# Substitutions in a minibinder against Turandot X

The target is Protein Turandot X from Drosophila pseudoobscura pseudoobscura.

Target sequence: QKDDQYDTEKSRILEIYNNPAVDEFTKERNIPKLIEFYRRYPARIQLPDADKRQWDEFVARYTESQTKLVDGLPAQGGWVGSVLSSTVGNLIAKFIFSLIRYDPTTPKPIGAP

Starting binder sequence: SLEKLVKKAKKEAEKELKKLMKGKKFSLKLVEKVDDKLVEIASKIINPDGKYEVEPMAPMPKDGKTIVFGVNVFDKNGKYTAHVDVELPIPSH

In silico complex, binder last:
């Protein structure tokens, strides 16, 4: 049952982020789901150490930014803008690539990094 | 068809969520209520037979005066097949 839940959530993440029919605004609104997935399955998600450090920093910044947005919204008359940037987009792409690379149905490259 | 159900869900949600937001102080608890109500409305209209799964997205401002609430729609095989978005004005105070 728990293995089925991981596979179900991974499949949904990939259906959002590895899907050319899903636009960037929709992907941005699903970042909390991506973060929760990352936090829930630390033993299953294999990231190189450098990528893990960058991802952990992004998660901390995203959480802080969302706290400030909620606390300040009525006083400022609007949301602070999107936190999504080309650097963040690259981090998400690396994360999605890692999920695809370790899919049990995908052959693992021999000698790849 | 799913397209017709999505349009119906969007129309009904716009009506009900505007009522829920009107005159209320903007807060995280209000945002959570709106998300829950959107999921309820969309699930009732789109998924009466259990063929789909409906989940909320994070609400997000679009232009500084509006906030977009949305749900993902997955089919029973886990394929992403639609979304329902509702744009609402952010209460000014």
């Amino acid at each position: 049952q728990k293995d089925d839940q991981y596979d179900t959530e991974k499949s949904r993440i990939l259906e959002i982020y590895n899907n050319p029919a899903v636009d960037e605004f929709t992907k941005e609104r699903n970042i909390p789901k991506l973060i929760e997935f990352y936090r829930r399955y630390p033993a299953r998600i294999q990231l190189p150490d450098a990528d893990k450090r960058q991802w952990d920093e992004f998660v901390a910044r995203y959480t802080e930014s969302q706290t400030k947005l909620v606390d300040g919204l009525p006083a400022q008359g609007g949301w602070v803008g999107s936190v999504l940037s080309s650097t963040v987009g690259n981090l998400i792409a690396k994360f999605i690539f890692s999920l695809i690379r370790y899919d049990p149905t995908t052959p693992k490259p021999i000698g790849a990094p | 068809s799913l397209e017709k159900l999505v349009k119906k869900a969007k129309k009904e949600a716009e009506k009900e969520l505007k009522k829920l937001m009107k005159g209320k102080k903007f807060s995280l608890k209000l945002v959570e209520k709106v998300d829950d109500k959107l999921v309820e409305i969309a699930s009732k209209i789109i998924n009466p037979d259990g063929k789909y799964e409906v989940e909320p997205m994070a609400p997000m401002p679009k232009d500084g005066k509006t906030i977009v609430f949305g749900v993902n729609v997955f089919d029973k095989n886990g394929k992403y097949t639609a979304h329902v978005d509702v744009e609402l004005p952010i209460p000014s105070h």

Nothing here was measured: all structures and effects on binding are computed predictions.

## 1. Gly78 to Asp

Changing binder Gly78 to Asp makes the modelled interface deteriorate sharply. The loop glycine only grazes target Ser11 and Glu15, and with aspartate there the binder can no longer be placed reliably. Repulsion between the new carboxylate and Glu15 is a plausible cause. The starting design remains the parent.

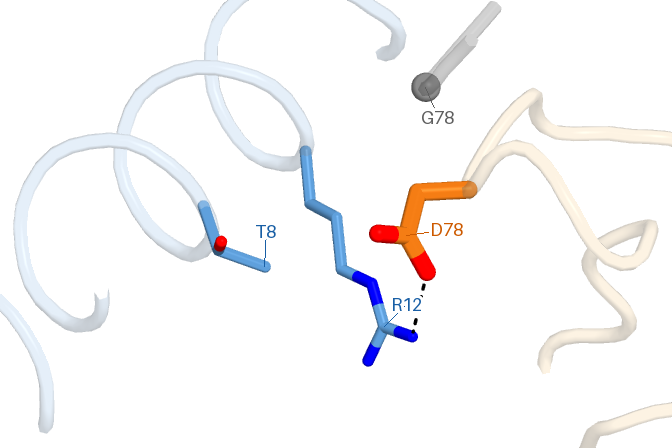
Binder Gly78 to Asp near target Thr8 and Arg12, with the old residue gray, the new one orange and target residues blue. Each close-up shows one of several predicted models, with close polar atoms joined by dashes; the discussion ignores those that don't recur across predictions.

## 2. Ala58 to Glu, Gly78 to His

With two loop substitutions, Ala58 to Glu and Gly78 to His, the modelled interface deteriorates. Glu58 keeps alanine's backbone hydrogen bond to target Arg29 and adds a bond to Gln66, while His78 bonds to target Thr8 and Arg12. However, binder Glu53 loses its salt bridge to Arg12, and binder Tyr80 its packing against target Glu15. The new bonds may not repay those losses, and the parent stays.

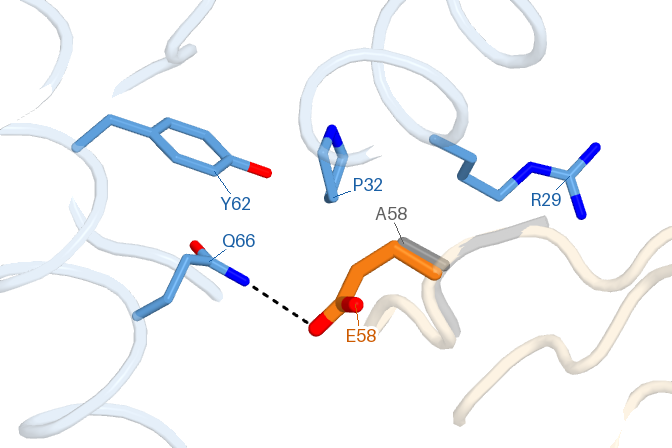
Binder Ala58 to Glu, with target Arg29, Pro32, Tyr62 and Gln66.

## 3. Phe26 to Arg, Leu28 to Tyr

This variant pairs Phe26 to Arg with Leu28 to Tyr, and the modelled interface improves slightly. The binder shifts, with loop residue 26 leaving target Leu73 and Pro74 for Val70. In the binder's second helix, Tyr28 rests against target Thr67 and Val70, where leucine only brushed the valine. The ring's longer reach may help, though the two effects cannot be separated. Both substitutions carry forward.

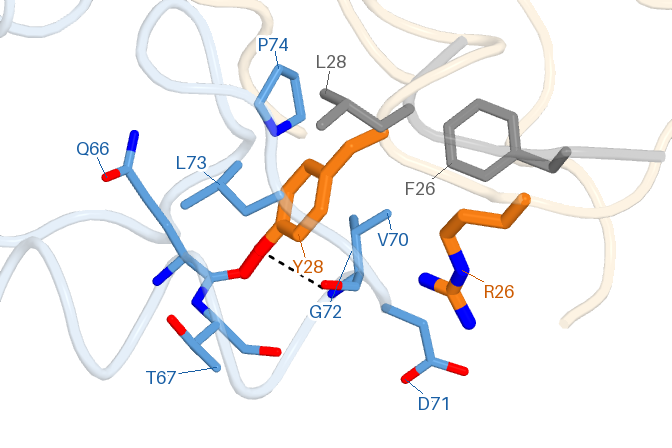
Binder Leu28 to Tyr and Phe26 to Arg, with target Thr67, Val70, Leu73 and Pro74.

## 4. Tyr28 to Glu, Glu55 to Asp, Asp85 to Tyr

Combining Tyr28 to Glu, Glu55 to Asp and Asp85 to Tyr causes the modelled interface to deteriorate. On the binder's strands, Glu55 had formed salt bridges with target Arg12 and Lys33, and Asp85 with Arg29. In the shifted complex, Asp55 pairs with Arg29, Tyr85 meets target Phe25, and Glu28 moves to target Asp71. Binder Ala58 also loses its backbone bond to Arg29. Poorer charge pairing probably contributes, and nothing is kept.

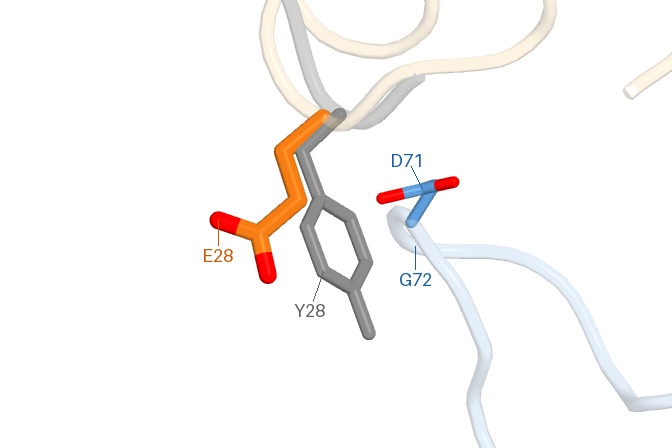
Binder Tyr28 to Glu near target Asp71 and Gly72, with the old binder superimposed on the new pose.

## 5. Tyr28 to Lys

On changing Tyr28 to Lys, the modelled interface improves. Lysine gives up target Thr67 but still lies against Val70, and their backbones now share a hydrogen bond. Binder Arg26 and Ile67 gain contacts with target Leu69, and the backbone of binder Pro59 bonds to target Gln66. A slim, flexible side chain may let this target loop settle closer than a ring does. This variant becomes the parent.

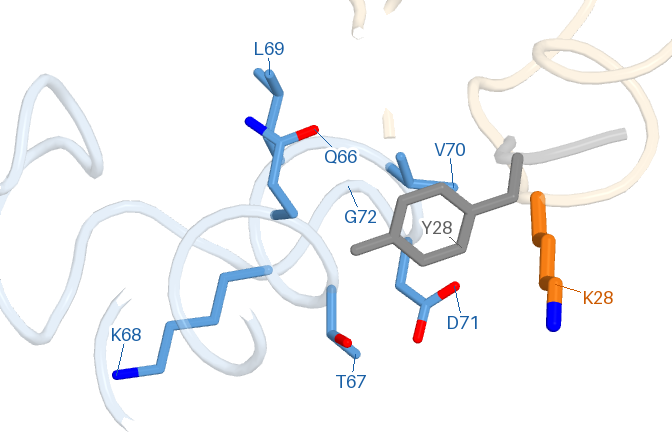
Binder Tyr28 to Lys beside the target stretch from Gln66 through Gly72.

## 6. Ser27 to Thr

Ser27 to Thr leaves the modelled interface essentially unchanged. Either loop residue only skims target Val70, so the added methyl seems to have little to do. Elsewhere, binder Pro61 gains target Ala75, while binder Pro59 loses its bond to Gln66. The parent keeps serine.

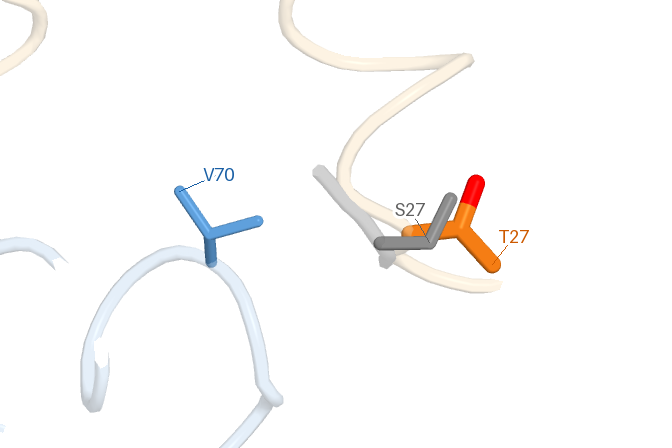
Binder Ser27 to Thr beside target Val70.

## 7. Pro59 to Ile, Ile67 to Glu, Gly78 to Leu

Together, Pro59 to Ile, Ile67 to Glu and Gly78 to Leu bring a large deterioration in the modelled interface. Binder residue 59 trades its backbone bond to target Gln66 for packing against Leu69, which strand residue 67 now scarcely reaches. Leu78 lies against target Thr8 and Ser11. A charge beside a leucine and a hydrophobe beside hydroxyls both look poorly matched, but no single substitution can be blamed. All are discarded.

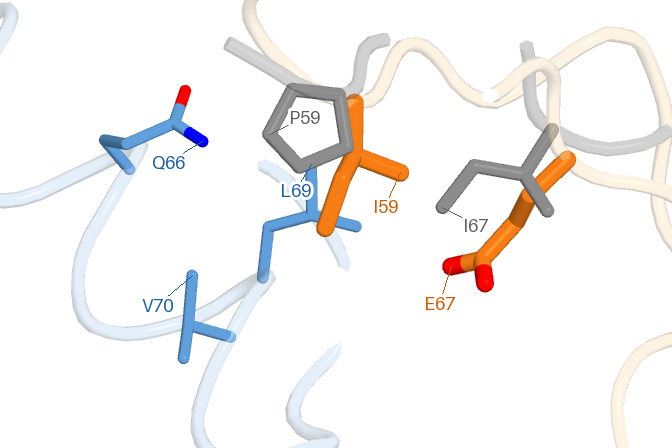
Binder Pro59 to Ile and Ile67 to Glu, with target Gln66, Leu69 and Val70.

## 8. Ser27 to Val, Gly78 to Tyr, Asp85 to Glu

With Ser27 to Val, Gly78 to Tyr and Asp85 to Glu, the modelled interface deteriorates severely. Val27 has no lasting target contact, Tyr78 engages target Thr8 and Arg12, and Glu85 preserves the salt bridge to Arg29. Binder Arg26 loses its bond to the target Leu69 backbone, but the contacts hardly explain so large a drop. The parent stands.

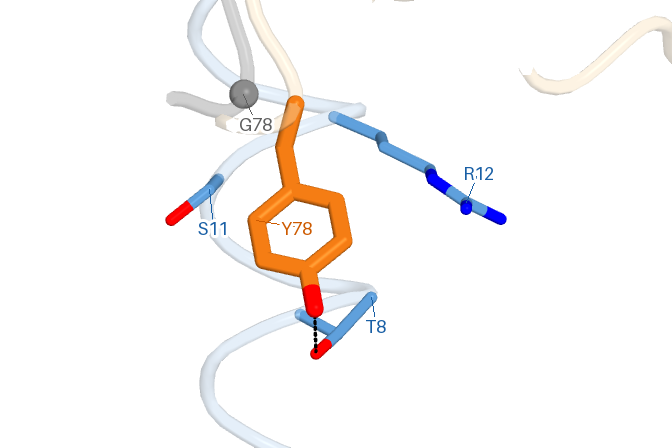
Binder Gly78 to Tyr, with target Thr8, Ser11 and Arg12.

## 9. Lys28 to Asn, Met60 to Asp, Asp63 to Phe

Here Lys28 to Asn joins Met60 to Asp and Asp63 to Phe, and the modelled interface deteriorates greatly. Met60, on the binder's second strand, had nestled against target Phe25, Glu28 and Arg29. The binder now shifts, taking Asp60 to target Gly78 and Val80, and residue 28 from Val70 to Ala75. Binder residue 63 finds no consistent partner in either form. Aspartate probably suits the Phe25 ring and acidic Glu28 poorly, although its effect is not isolated. The variant is dropped.

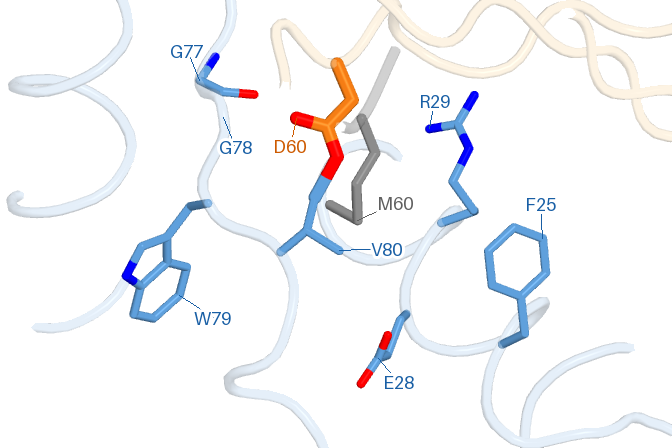
Binder Met60 to Asp, with target Phe25, Glu28, Arg29, Gly78 and Val80.

## 10. Arg26 to Leu, Lys62 to Arg

After Arg26 to Leu and Lys62 to Arg, the modelled interface holds about level. Leu26 still touches target Gly72, but its side chain cannot hydrogen-bond to the Leu69 backbone. Arg62 reaches target Phe25, whereas lysine had no regular partner. Gains and losses may cancel, and the parent is retained.

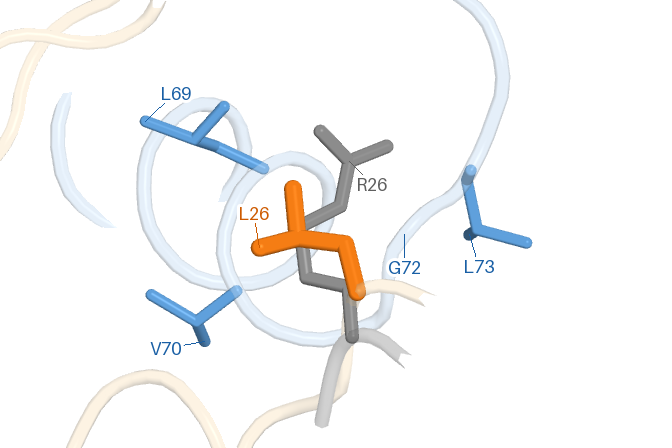
Binder Arg26 to Leu, with target Leu69, Val70, Gly72 and Leu73.

## 11. Ala58 to Gln, Pro61 to Ile, Asn72 to Val

When Ala58 to Gln, Pro61 to Ile and Asn72 to Val come together, the modelled interface improves. Gln58 retains alanine's contacts with target Arg29 and Pro32 and adds hydrogen bonds to Tyr62 and Gln66. As the binder shifts, residue 61 leaves target Leu69 and Trp79 to lie along Leu73, Pro74 and Gln76, pairing backbone to backbone with Ala75 and Gly77. Proline lacks an amide hydrogen, so replacing it plausibly enables this pairing.

On the third strand, Val72 forfeits asparagine's bond to target Asn30, while binder Arg26 gains a salt bridge to target Asp71. The credit belongs to the three substitutions as a set, and all enter the new parent.

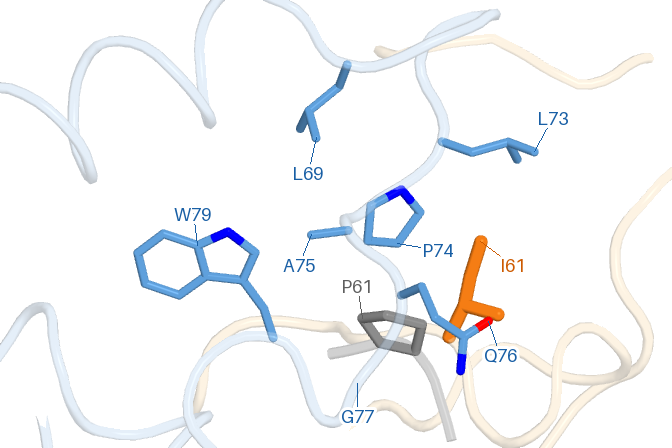
Binder Pro61 to Ile, with target Leu69, Trp79 and the loop from Leu73 through Gly77.

## 12. Ile61 to Lys

Ile61 to Lys makes the modelled interface deteriorate. Lysine touches target Pro74, Gly78 and Trp79, but the backbone bonds to Ala75, Gln76 and Gly77 disappear, as does the salt bridge from binder Arg26 to target Asp71. An amide hydrogen alone is apparently insufficient, and isoleucine's branched hydrocarbon may hold the loop in register. Ile61 stays.

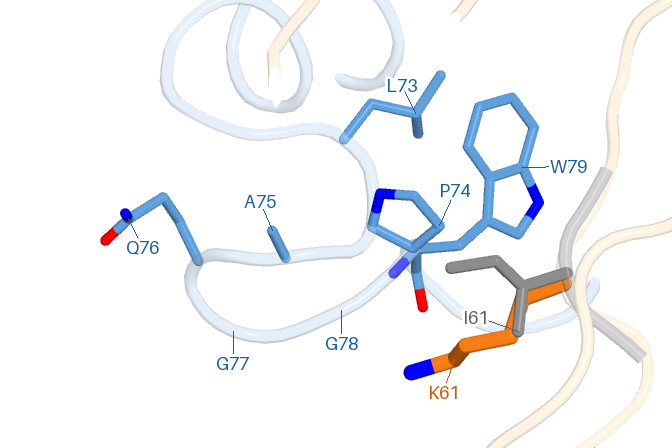
Binder Ile61 to Lys beside the target stretch from Leu73 through Trp79.

## 13. Met60 to Leu, Gly78 to Gln

Met60 to Leu with Gly78 to Gln makes little difference to the modelled interface. Leucine covers methionine's patch around target Phe25 and adds Ala75. Gln78 exchanges glycine's backbone bond to target Ser11 for a bond to Arg12 and packing along that helix. Binder position 78 can thus accept a neutral amide, at least in this setting. The parent is unchanged.

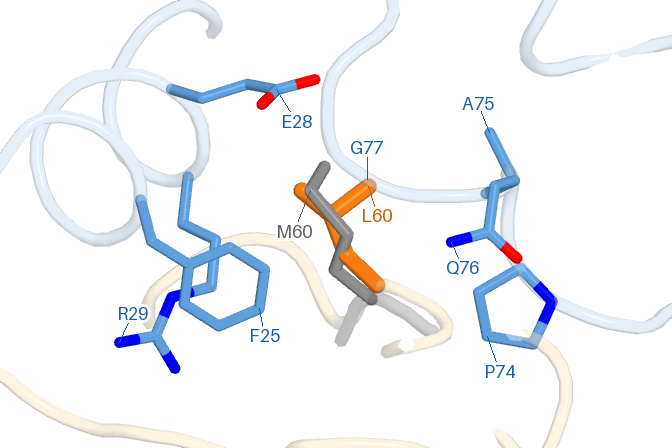
Binder Met60 to Leu, with target Phe25, Glu28, Arg29, Ala75 and Gly77.

## 14. Glu53 to Asp

Shortening Glu53 to Asp leaves the modelled interface much as it was. In the parent, this first-strand glutamate makes only glancing contact with target Arg12, whereas aspartate forms a salt bridge. Binder Glu55 already pairs with that arginine, which may be why another acid adds little. The substitution is not kept.

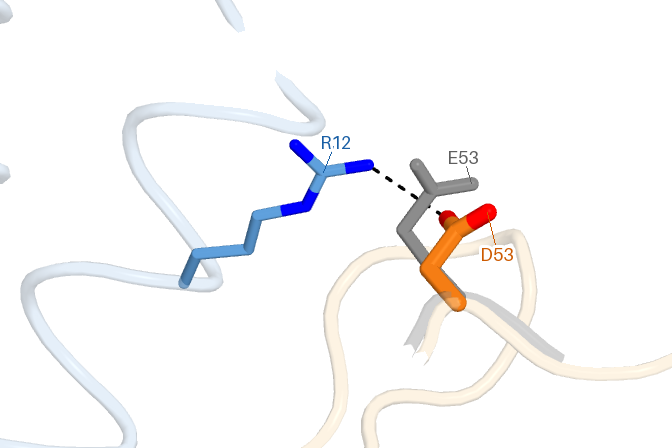
Binder Glu53 to Asp beside target Arg12.

## 15. Glu55 to Tyr

With Glu55 to Tyr, the modelled interface deteriorates. Tyrosine still leans on target Lys33 but loses the salt bridge and packing with Arg12. The bonds from binder Pro56 to target Lys33 and from binder Gln58 to target Gln66 also go. A site between two basic residues appears to favor a carboxylate, and the parent keeps Glu55.

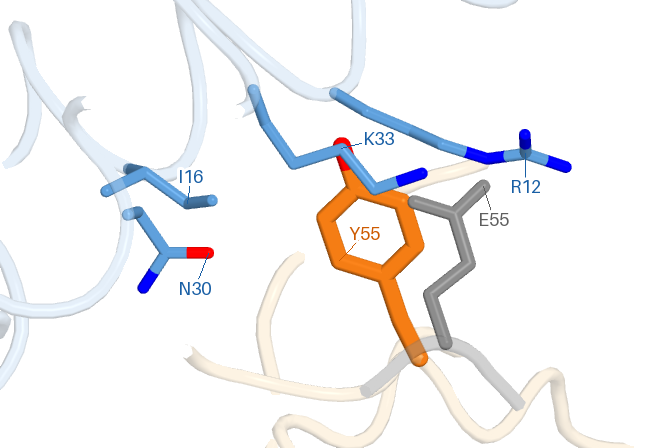
Binder Glu55 to Tyr, with target Arg12, Ile16, Asn30 and Lys33.

## 16. Gln58 to Ala, Met60 to Arg, Gly78 to Asn

This variant carries Gln58 to Ala, Met60 to Arg and Gly78 to Asn, and the modelled interface is about the same. Ala58 loses the bonds to target Tyr62 and Gln66. In a shifted pose, Arg60 stays against target Phe25 and Arg29, forms a salt bridge with Glu28 and bonds to Gln66 itself, perhaps compensating. Asn78 bonds to target Arg12, much as glutamine did. None of the three carries forward.

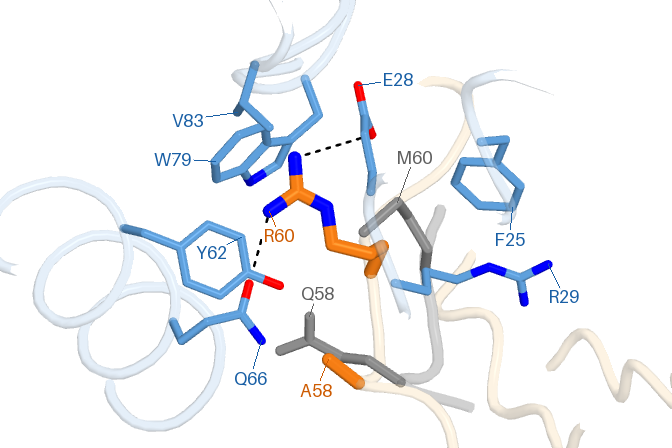
Binder Met60 to Arg and Gln58 to Ala, with target Phe25, Glu28, Arg29, Tyr62 and Gln66.

## 17. Met57 to Ser, Ile61 to Asn

Pairing Met57 to Ser with Ile61 to Asn causes the modelled interface to deteriorate. Loop residue 57 remains against target Arg29 and swaps packing with Asn30 for a hydrogen bond. Asn61 keeps the backbone pairing with target Ala75 and Gly77 but loses Leu73 and Pro74. Reduced nonpolar contact is a likely cause, consistent with the Lys61 variant, though Ser57 may contribute. The parent stays.

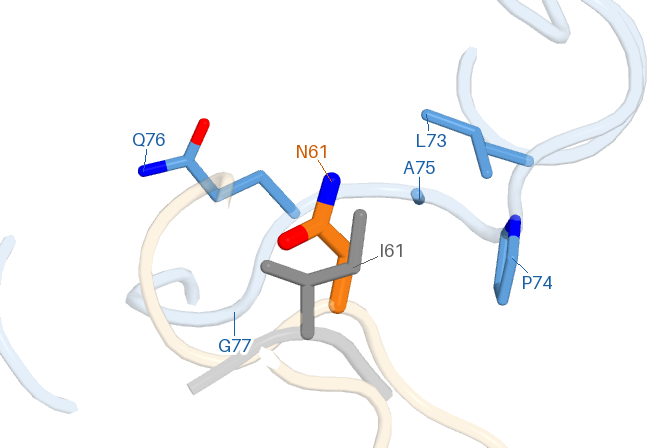
Binder Ile61 to Asn beside the target loop from Leu73 through Gly77.

## 18. Gly70 to Pro

On changing Gly70 to Pro, the modelled interface deteriorates drastically. The glycine sits in the binder's third strand, just within reach of target Arg29, and the variant has no dependable bound arrangement. Proline probably disrupts the strand's geometry and hydrogen bonding, or crowds the arginine. The parent keeps glycine.

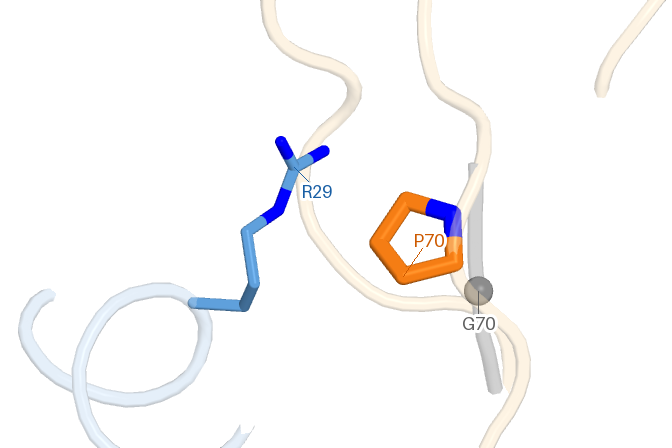
Binder Gly70 to Pro near target Arg29.

## The resulting design and what the predictions favor

The best design is variant 11, whose modelled interface is confidently predicted and greatly improved over the start. It carries Phe26 to Arg, Leu28 to Lys, Ala58 to Gln, Pro61 to Ile and Asn72 to Val.

Final binder sequence: SLEKLVKKAKKEAEKELKKLMKGKKRSKKLVEKVDDKLVEIASKIINPDGKYEVEPMQPMIKDGKTIVFGVVVFDKNGKYTAHVDVELPIPSH

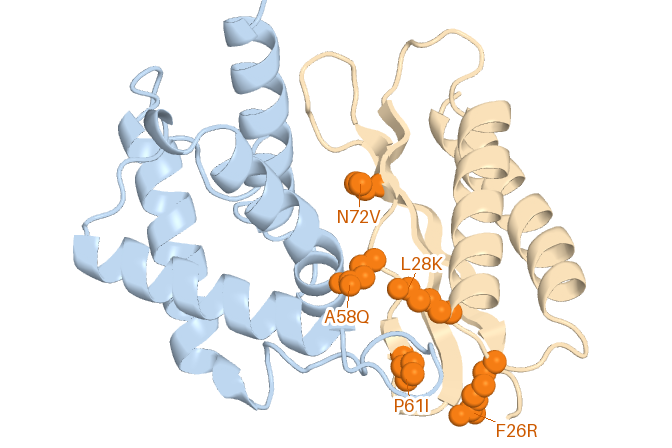
The final complex, with the target pale blue, the binder pale orange and side chains that differ from the start as orange spheres.

Against the target's helices, the predictions favor acids facing the basic residues: binder Glu55 at target Arg12 and Lys33, and probably Asp85 at Arg29. Binder residue 58 bonds to the Arg29 backbone, and glutamine there also reaches target Tyr62 and Gln66. Binder position 60 appears to need enough hydrocarbon to cover target Phe25, which methionine, leucine and arginine all supply. Binder Val68, Phe74 and Tyr80 add packing but were never varied.

Along the target loop from Asp71 through Gly77, the predictions favor backbone pairing supported by a nonpolar side chain, here isoleucine, at binder position 61. Binder Arg26 adds a salt bridge to Asp71. Lysine is preferred to tyrosine at binder position 28, although it is not among the main contacts in the final pose.

The clearest things to avoid in the binder are proline at 70, aspartate at 78, lysine at 61 and tyrosine at 55, each unfavorable alone. Aspartate at 60, asparagine at 61, and histidine, leucine or tyrosine at 78 are suspect only from combined substitutions, while glutamine and asparagine at 78 appear tolerated. An added contact does not by itself promise stronger predicted binding, particularly when existing salt bridges or backbone bonds are lost.